The target is a dUTPase from Bacillota, an enzyme that hydrolyses dUTP to dUMP and pyrophosphate.

Target sequence, possibly a single domain: MKDKGEETKDMQLAELFKLQEKLDNEIMNNHFITEIKPEDLLNERLLALHTEVSELANATRSFKYWSTKGPEPKGRLLDEYADILHFWLSVGLSLGFSPKEVIDAYIAKHEKNYIRQKTGY

Starting binder, a nanobody: EVQLVESGGGLVQAGGSLRLSCAASGSISNSVLLRWYRQAPGKQRELVASIVKNGKIKYVDSVKGRFTISRDNAENTLYLQMNSLKPEDTAVYYCWDLRYFKYPRLYWGQGTQVTVSS

The site combines helical surfaces with a loop running from target F32 to I36. It offers hydrophobic residues such as I27, I33, I36 and L41 among the acidic E35, E44, E52 and E55. Numbering is sequential along each chain and follows no antibody scheme.

All structures and binding effects here are computed, not measured. Each variant is made from the best design so far, called the incumbent, and compared with it.

What does V52I+L106A do to the binder's affinity?

Result: No discernible effect is predicted, so the starting design stays. In CDR2, the larger I52 keeps valine's contact with target E35 and adds I36. In CDR3, A106 gives up leucine's packing against target H31, and binder Y100 loses target E44. Gains and losses may cancel.

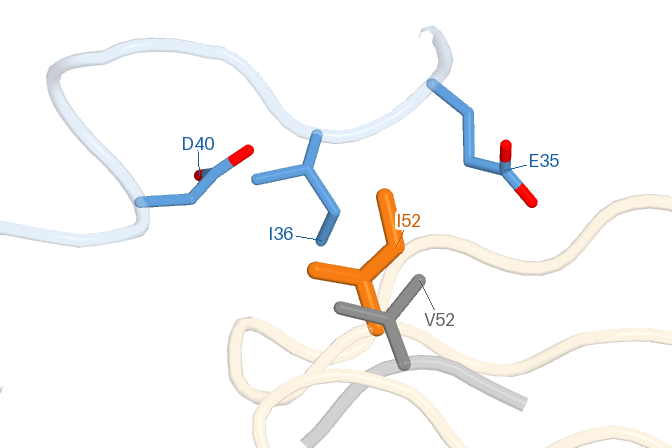
V52I beside target E35, I36 and D40, with the old side chain gray, the new one orange and target residues blue. Dashes in these pictures mark polar contacts in a single prediction; the description keeps to bonds found in a majority of the models.

Is L33R+F101L worth making?

Result: Probably not; binding is predicted to fall sharply. In the incumbent, L33 of CDR1 rests against target E35 and I36, and F101 of CDR3 against target T51. The variant has no reliable pose, leaving the cause open, though arginine may suit the hydrophobic I36 poorly.

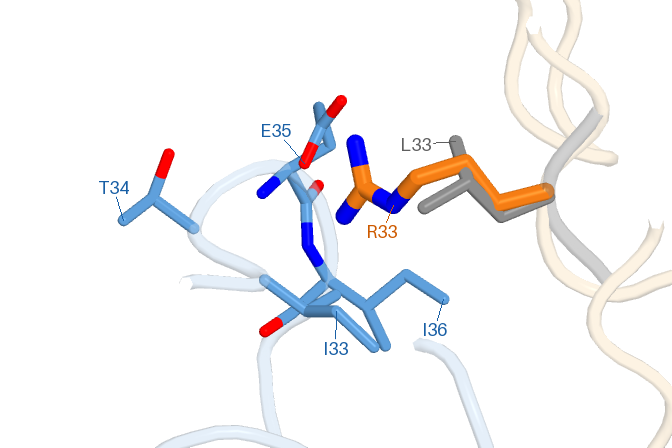
L33R overlaid on the incumbent's pose, near target I33, T34, E35 and I36.

Would K58S+L98V count as affinity maturation?

Result: No, predicted affinity erodes badly. K58 in CDR2 has no steady contact to lose, whereas L98 in CDR3 lies against target I33. Valine may be too short to reach it, but the variant cannot be placed with confidence.

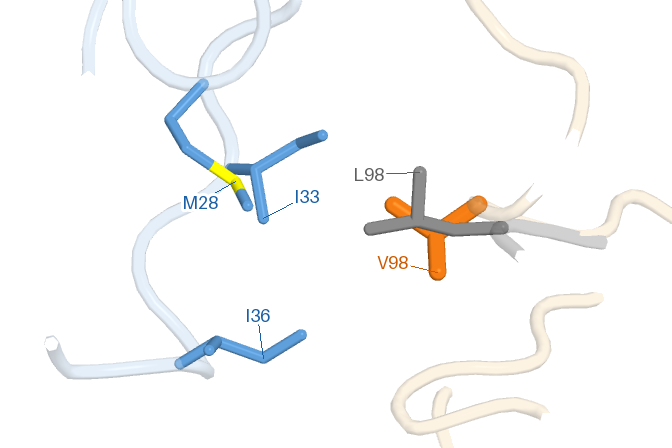
L98V overlaid on the incumbent's pose, near target M28, I33 and I36.

How does V32M+K102D affect affinity?

Result: Predicted affinity decreases greatly, and no dependable pose emerges. In the incumbent, V32 of CDR1 nestles among target I36, L41 and E44. K102 of CDR3 lies along target T51, E52 and F87, forming salt bridges with E52 and E55. Aspartate would plausibly repel those glutamates, while methionine may crowd the valine's space.

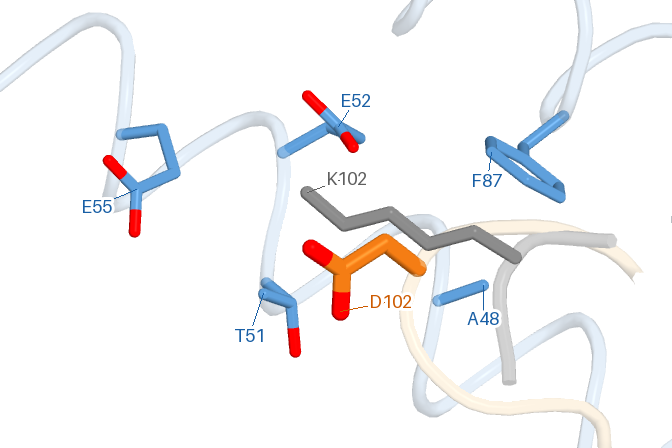
K102D with target A48, T51, E52, E55 and F87.

Is there anything to gain from L33F+F101M?

Result: Probably not; a large loss of binding is expected. A bulky ring replaces the leucine against target E35 and I36, and a flexible chain replaces the ring against target T51. Both positions stay hydrophobic, so shape may matter, but the pose is too uncertain to tell.

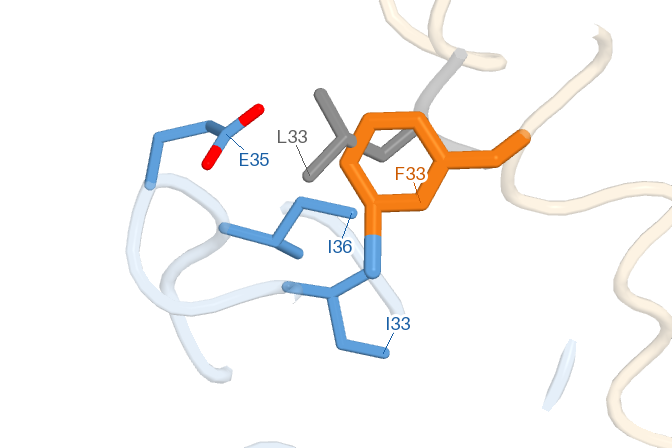
L33F with target I33, E35 and I36.

Does N54S+Y100W mature affinity?

Result: Yes, predicted affinity rises, and this variant becomes the incumbent. Position 54 in CDR2 only grazes target D40 before and after. In CDR3, Y100 meets target L41 and E44, whereas W100 spans I27, M28, I36 and L41. The broader hydrophobic coverage probably outweighs the lost salt bridge from binder K102 to target E55, although neither mutation is tested alone.

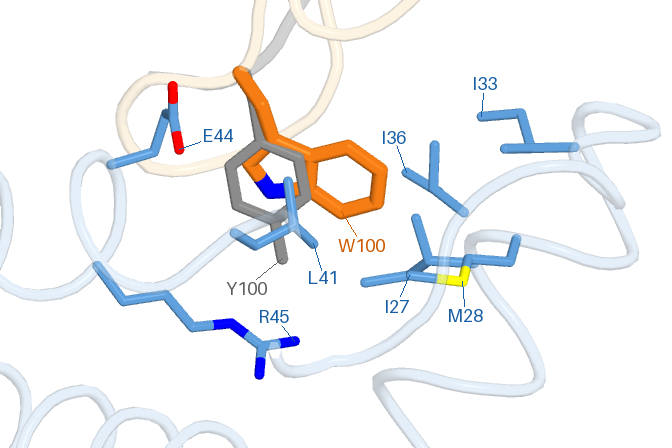
Y100W amid target residues including I27, M28, I36, L41 and E44.

What is the effect of R35K+K102Y on affinity?

Result: Computed affinity drops steeply. In CDR1, K35 retains arginine's hydrogen bond to the target F32 backbone and its salt bridge with E35. Y102 contacts target A48, E52 and F87, but offers E52 a hydrogen bond in place of a salt bridge. The missing charge is a plausible cause, though lysine may also be an imperfect substitute at 35.

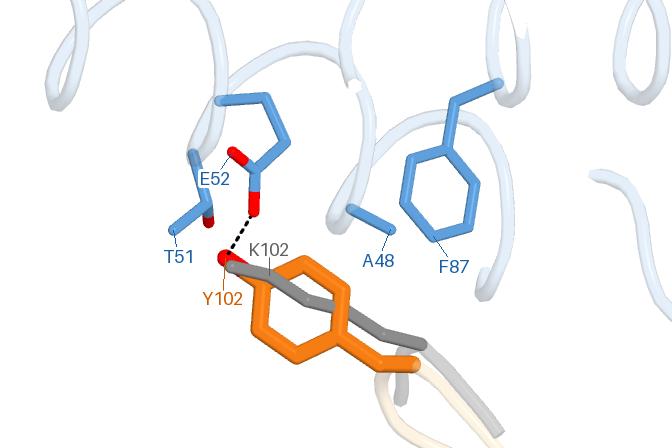
K102Y with target A48, T51, E52 and F87.

Would L98I+F101V pay off?

Result: Probably not; binding is predicted to be far weaker. I98 only brushes target I33, where leucine packs. F101 lies against target L47 and T51 in the incumbent, while V101 merely skims E44, A48 and F87. Loosening two CDR3 contacts together seems to cost more than binder K102 recovers by bridging to target E55 again.

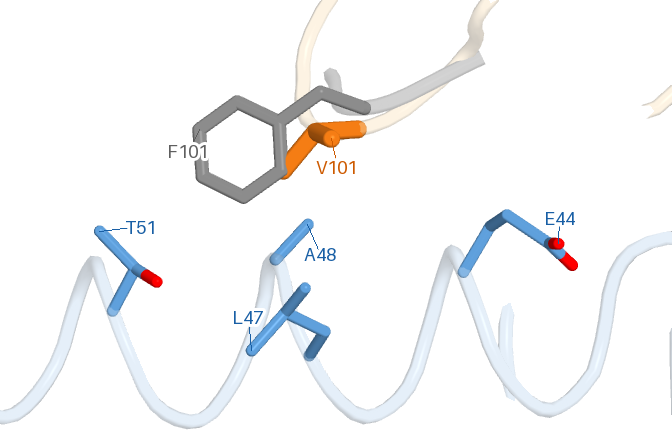
F101V with target E44, L47, A48 and T51.

Is F101Y+K102P an affinity-maturing change?

Result: No, modelled affinity declines. Y101 sits against target L47 and A48 and hydrogen-bonds to T51, and binder W100 gains target E44. Proline at 102, however, makes no lasting contact. Losing lysine's salt bridge to target E52 and its packing against F87 likely outweighs those additions.

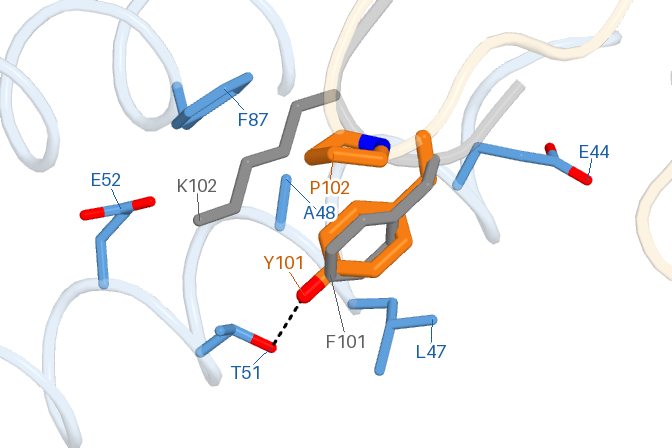
F101Y+K102P with target E44, L47, A48, T51, E52 and F87.

What happens to affinity with V32A+K58R?

Result: It is predicted to decrease. Alanine scarcely reaches target I36, L41 and E44, all of which valine engages. R58 turns marginal contacts into a hydrogen bond with target T34 and packing against E35, and binder K102 regains target E55. The hydrophobic fit at 32 appears to matter more than these mostly polar gains.

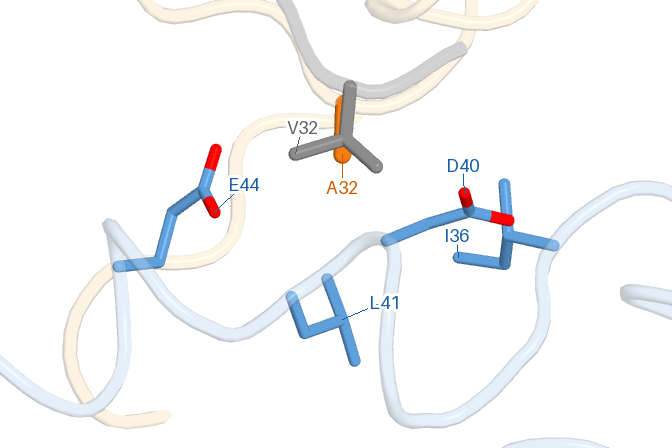
V32A with target I36, D40, L41 and E44.

Is V52I+F101V worthwhile?

Result: Probably, yes. A gain in binding is predicted, and both mutations join the incumbent. I52 touches target E35 and I36, as valine already does in this background. V101 keeps target L47 and trades T51 for A48, while binder K102 restores its salt bridge with target E55. Each mutation has appeared in an unsuccessful pair, so its value may depend on its neighbours: V101 packs more closely here, with L98 intact, than it does alongside I98.

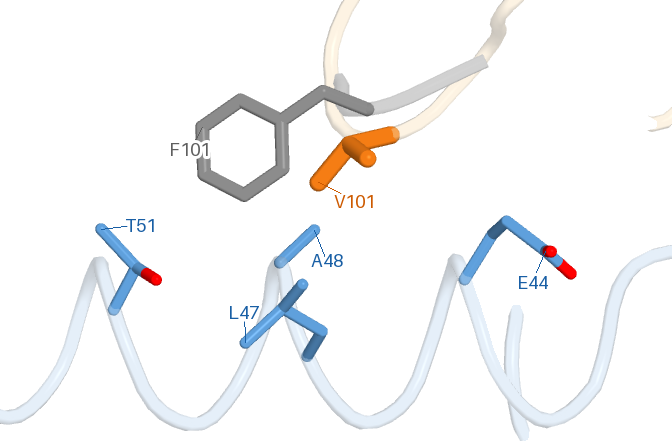
F101V beside target E44, L47, A48 and T51.

Would V32I+L98I mature the binder's affinity?

Result: No, it erodes predicted affinity severely. I32 adds target I36 to L41 and E44, and I98 still meets target I33. Elsewhere, binder W100 loses target I36 and binder V101 loses target A48. The new shapes may nudge CDR3 out of place, though these modest contact changes do not fully explain so large a drop.

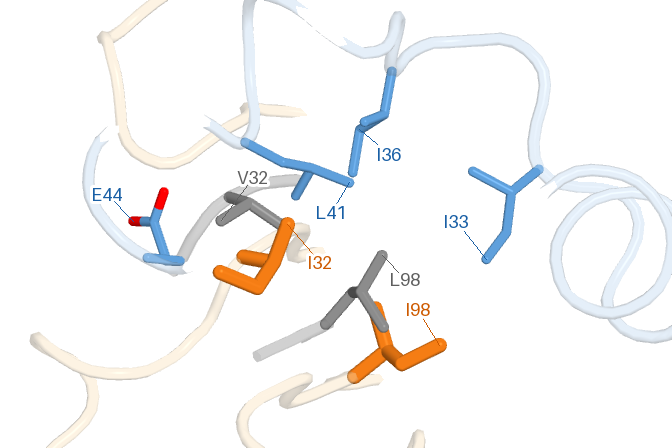
V32I+L98I with target I33, I36, L41 and E44.

How does affinity respond to V32H+I52F?

Result: A large decrease is predicted, with no trustworthy pose. Rings replace the valine against target L41 and E44 and the isoleucine against target E35 and I36. Either could be too bulky, and histidine also brings polarity next to target L41.

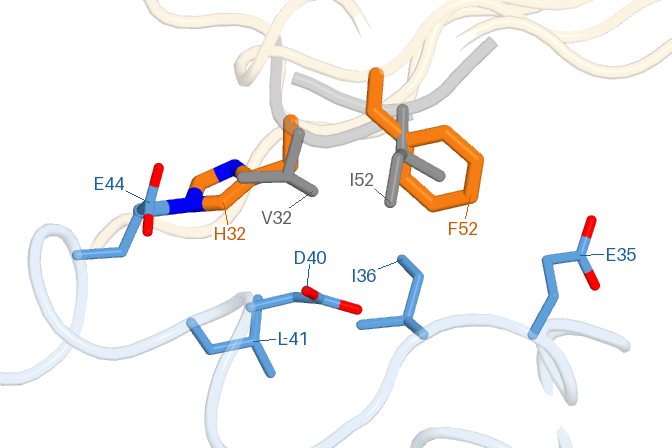
V32H+I52F with target E35, I36, D40, L41 and E44.

Should the binder take on L33P+R35H?

Result: Probably not; expected binding falls a long way, and the pose is unresolved. Both original residues engage target E35, and R35 also bonds to the target F32 backbone. Histidine is shorter and mostly neutral, so it probably cannot do both jobs, while proline may distort CDR1.

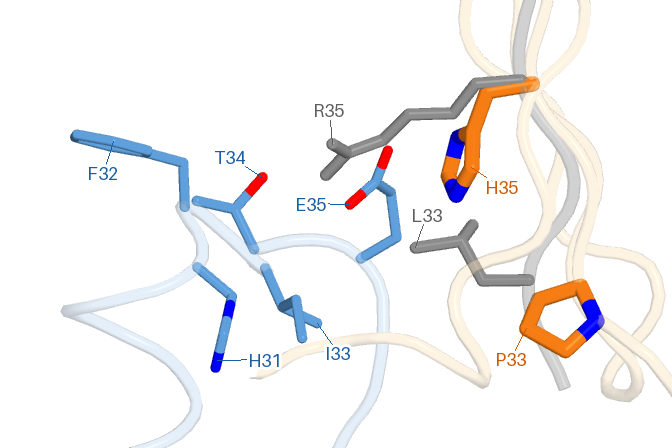
L33P+R35H overlaid on the incumbent's pose, near target H31, F32, I33, T34 and E35.

Does K102N+P104M qualify as affinity maturation?

Result: No, computed affinity is much lower. Asparagine cannot form lysine's salt bridges with target E52 and E55. Methionine replaces a proline that rests on target I27 and may stiffen CDR3. Without a reliable pose, both explanations remain tentative.

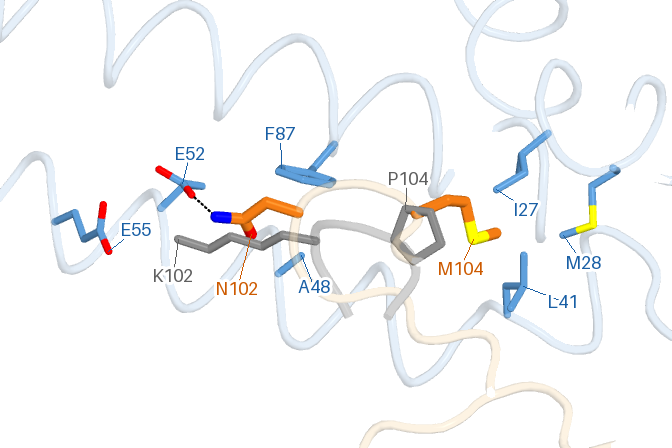
K102N+P104M amid target residues including I27, E52, E55 and F87.

What does R35H+K58N do to affinity?

Result: Predicted affinity falls heavily, and the binder finds no convincing placement. K58 only grazes target T34 and E35, so suspicion falls on losing arginine's bonds to target F32 and E35. That fits the earlier histidine variant, though neither isolates R35H.

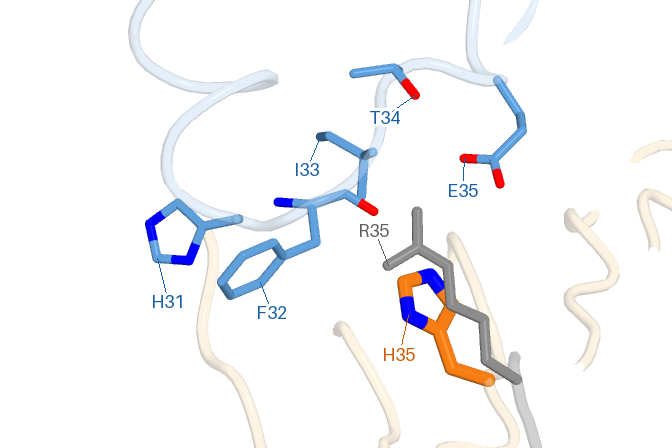
R35H with target H31, F32, I33, T34 and E35.

Is S50R+S54P worth adopting?

Result: Probably not; a steep fall in binding is predicted. In CDR2, R50 still touches target E35 but loses serine's hydrogen bond, and P54 gives up a faint contact with target D40. Binder I52 and K56 pick up D40, the latter by a salt bridge, and binder V32 gains target I36. Meanwhile binder W100 loses I36 and binder L106 loses target H31. This suggests the interface shifts to accommodate the long arginine or the rigid proline.

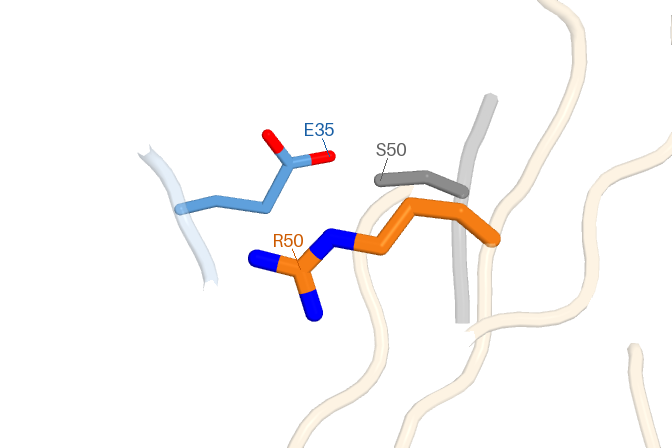
S50R with target E35.

The best design overall carries V52I+N54S+Y100W+F101V. It is predicted to bind better than the starting nanobody, with moderate confidence in its modelled interface.

Final sequence: EVQLVESGGGLVQAGGSLRLSCAASGSISNSVLLRWYRQAPGKQRELVASIIKSGKIKYVDSVKGRFTISRDNAENTLYLQMNSLKPEDTAVYYCWDLRWVKYPRLYWGQGTQVTVSS

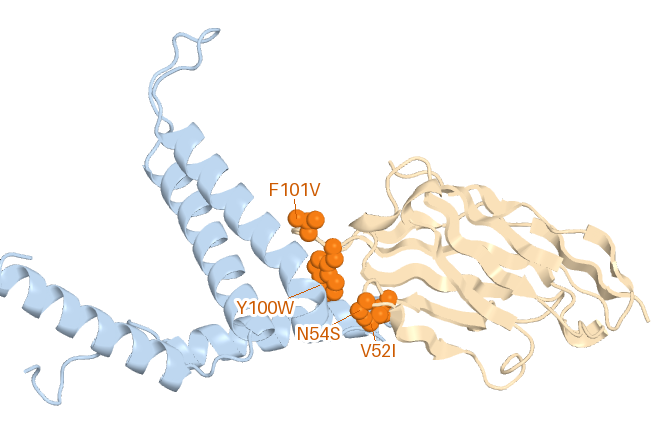
The whole final complex, with the target pale blue, the binder pale orange and side chains that differ from the start as orange spheres.

The predictions favor a binder that covers this target's hydrophobic patches while pairing with its glutamates. In CDR3, that means a broad aromatic W100 across target I27, M28, I33, I36 and L41, leucine at 98 against I33, and a long, positive K102 reaching E52 and E55. A compact V101 suits target L47 and A48 when accompanied by binder I52 and L98. Binder P104 and L106 add packing against target I27 and H31.

In CDR1 and CDR2, the favored arrangement holds the target loop through a charged R35, a small hydrogen-bonding S50, and the aliphatic L33 and I52. Binder V32 fits against target L41 and E44, and binder K53 pairs with E44.

Because mutations come in pairs, the warnings for single positions are inferences. The predictions argue against removing the charge at binder 102, replacing L33 or R35, resizing V32, putting a long side chain at 50, or exchanging L98 for even a close relative such as valine or isoleucine.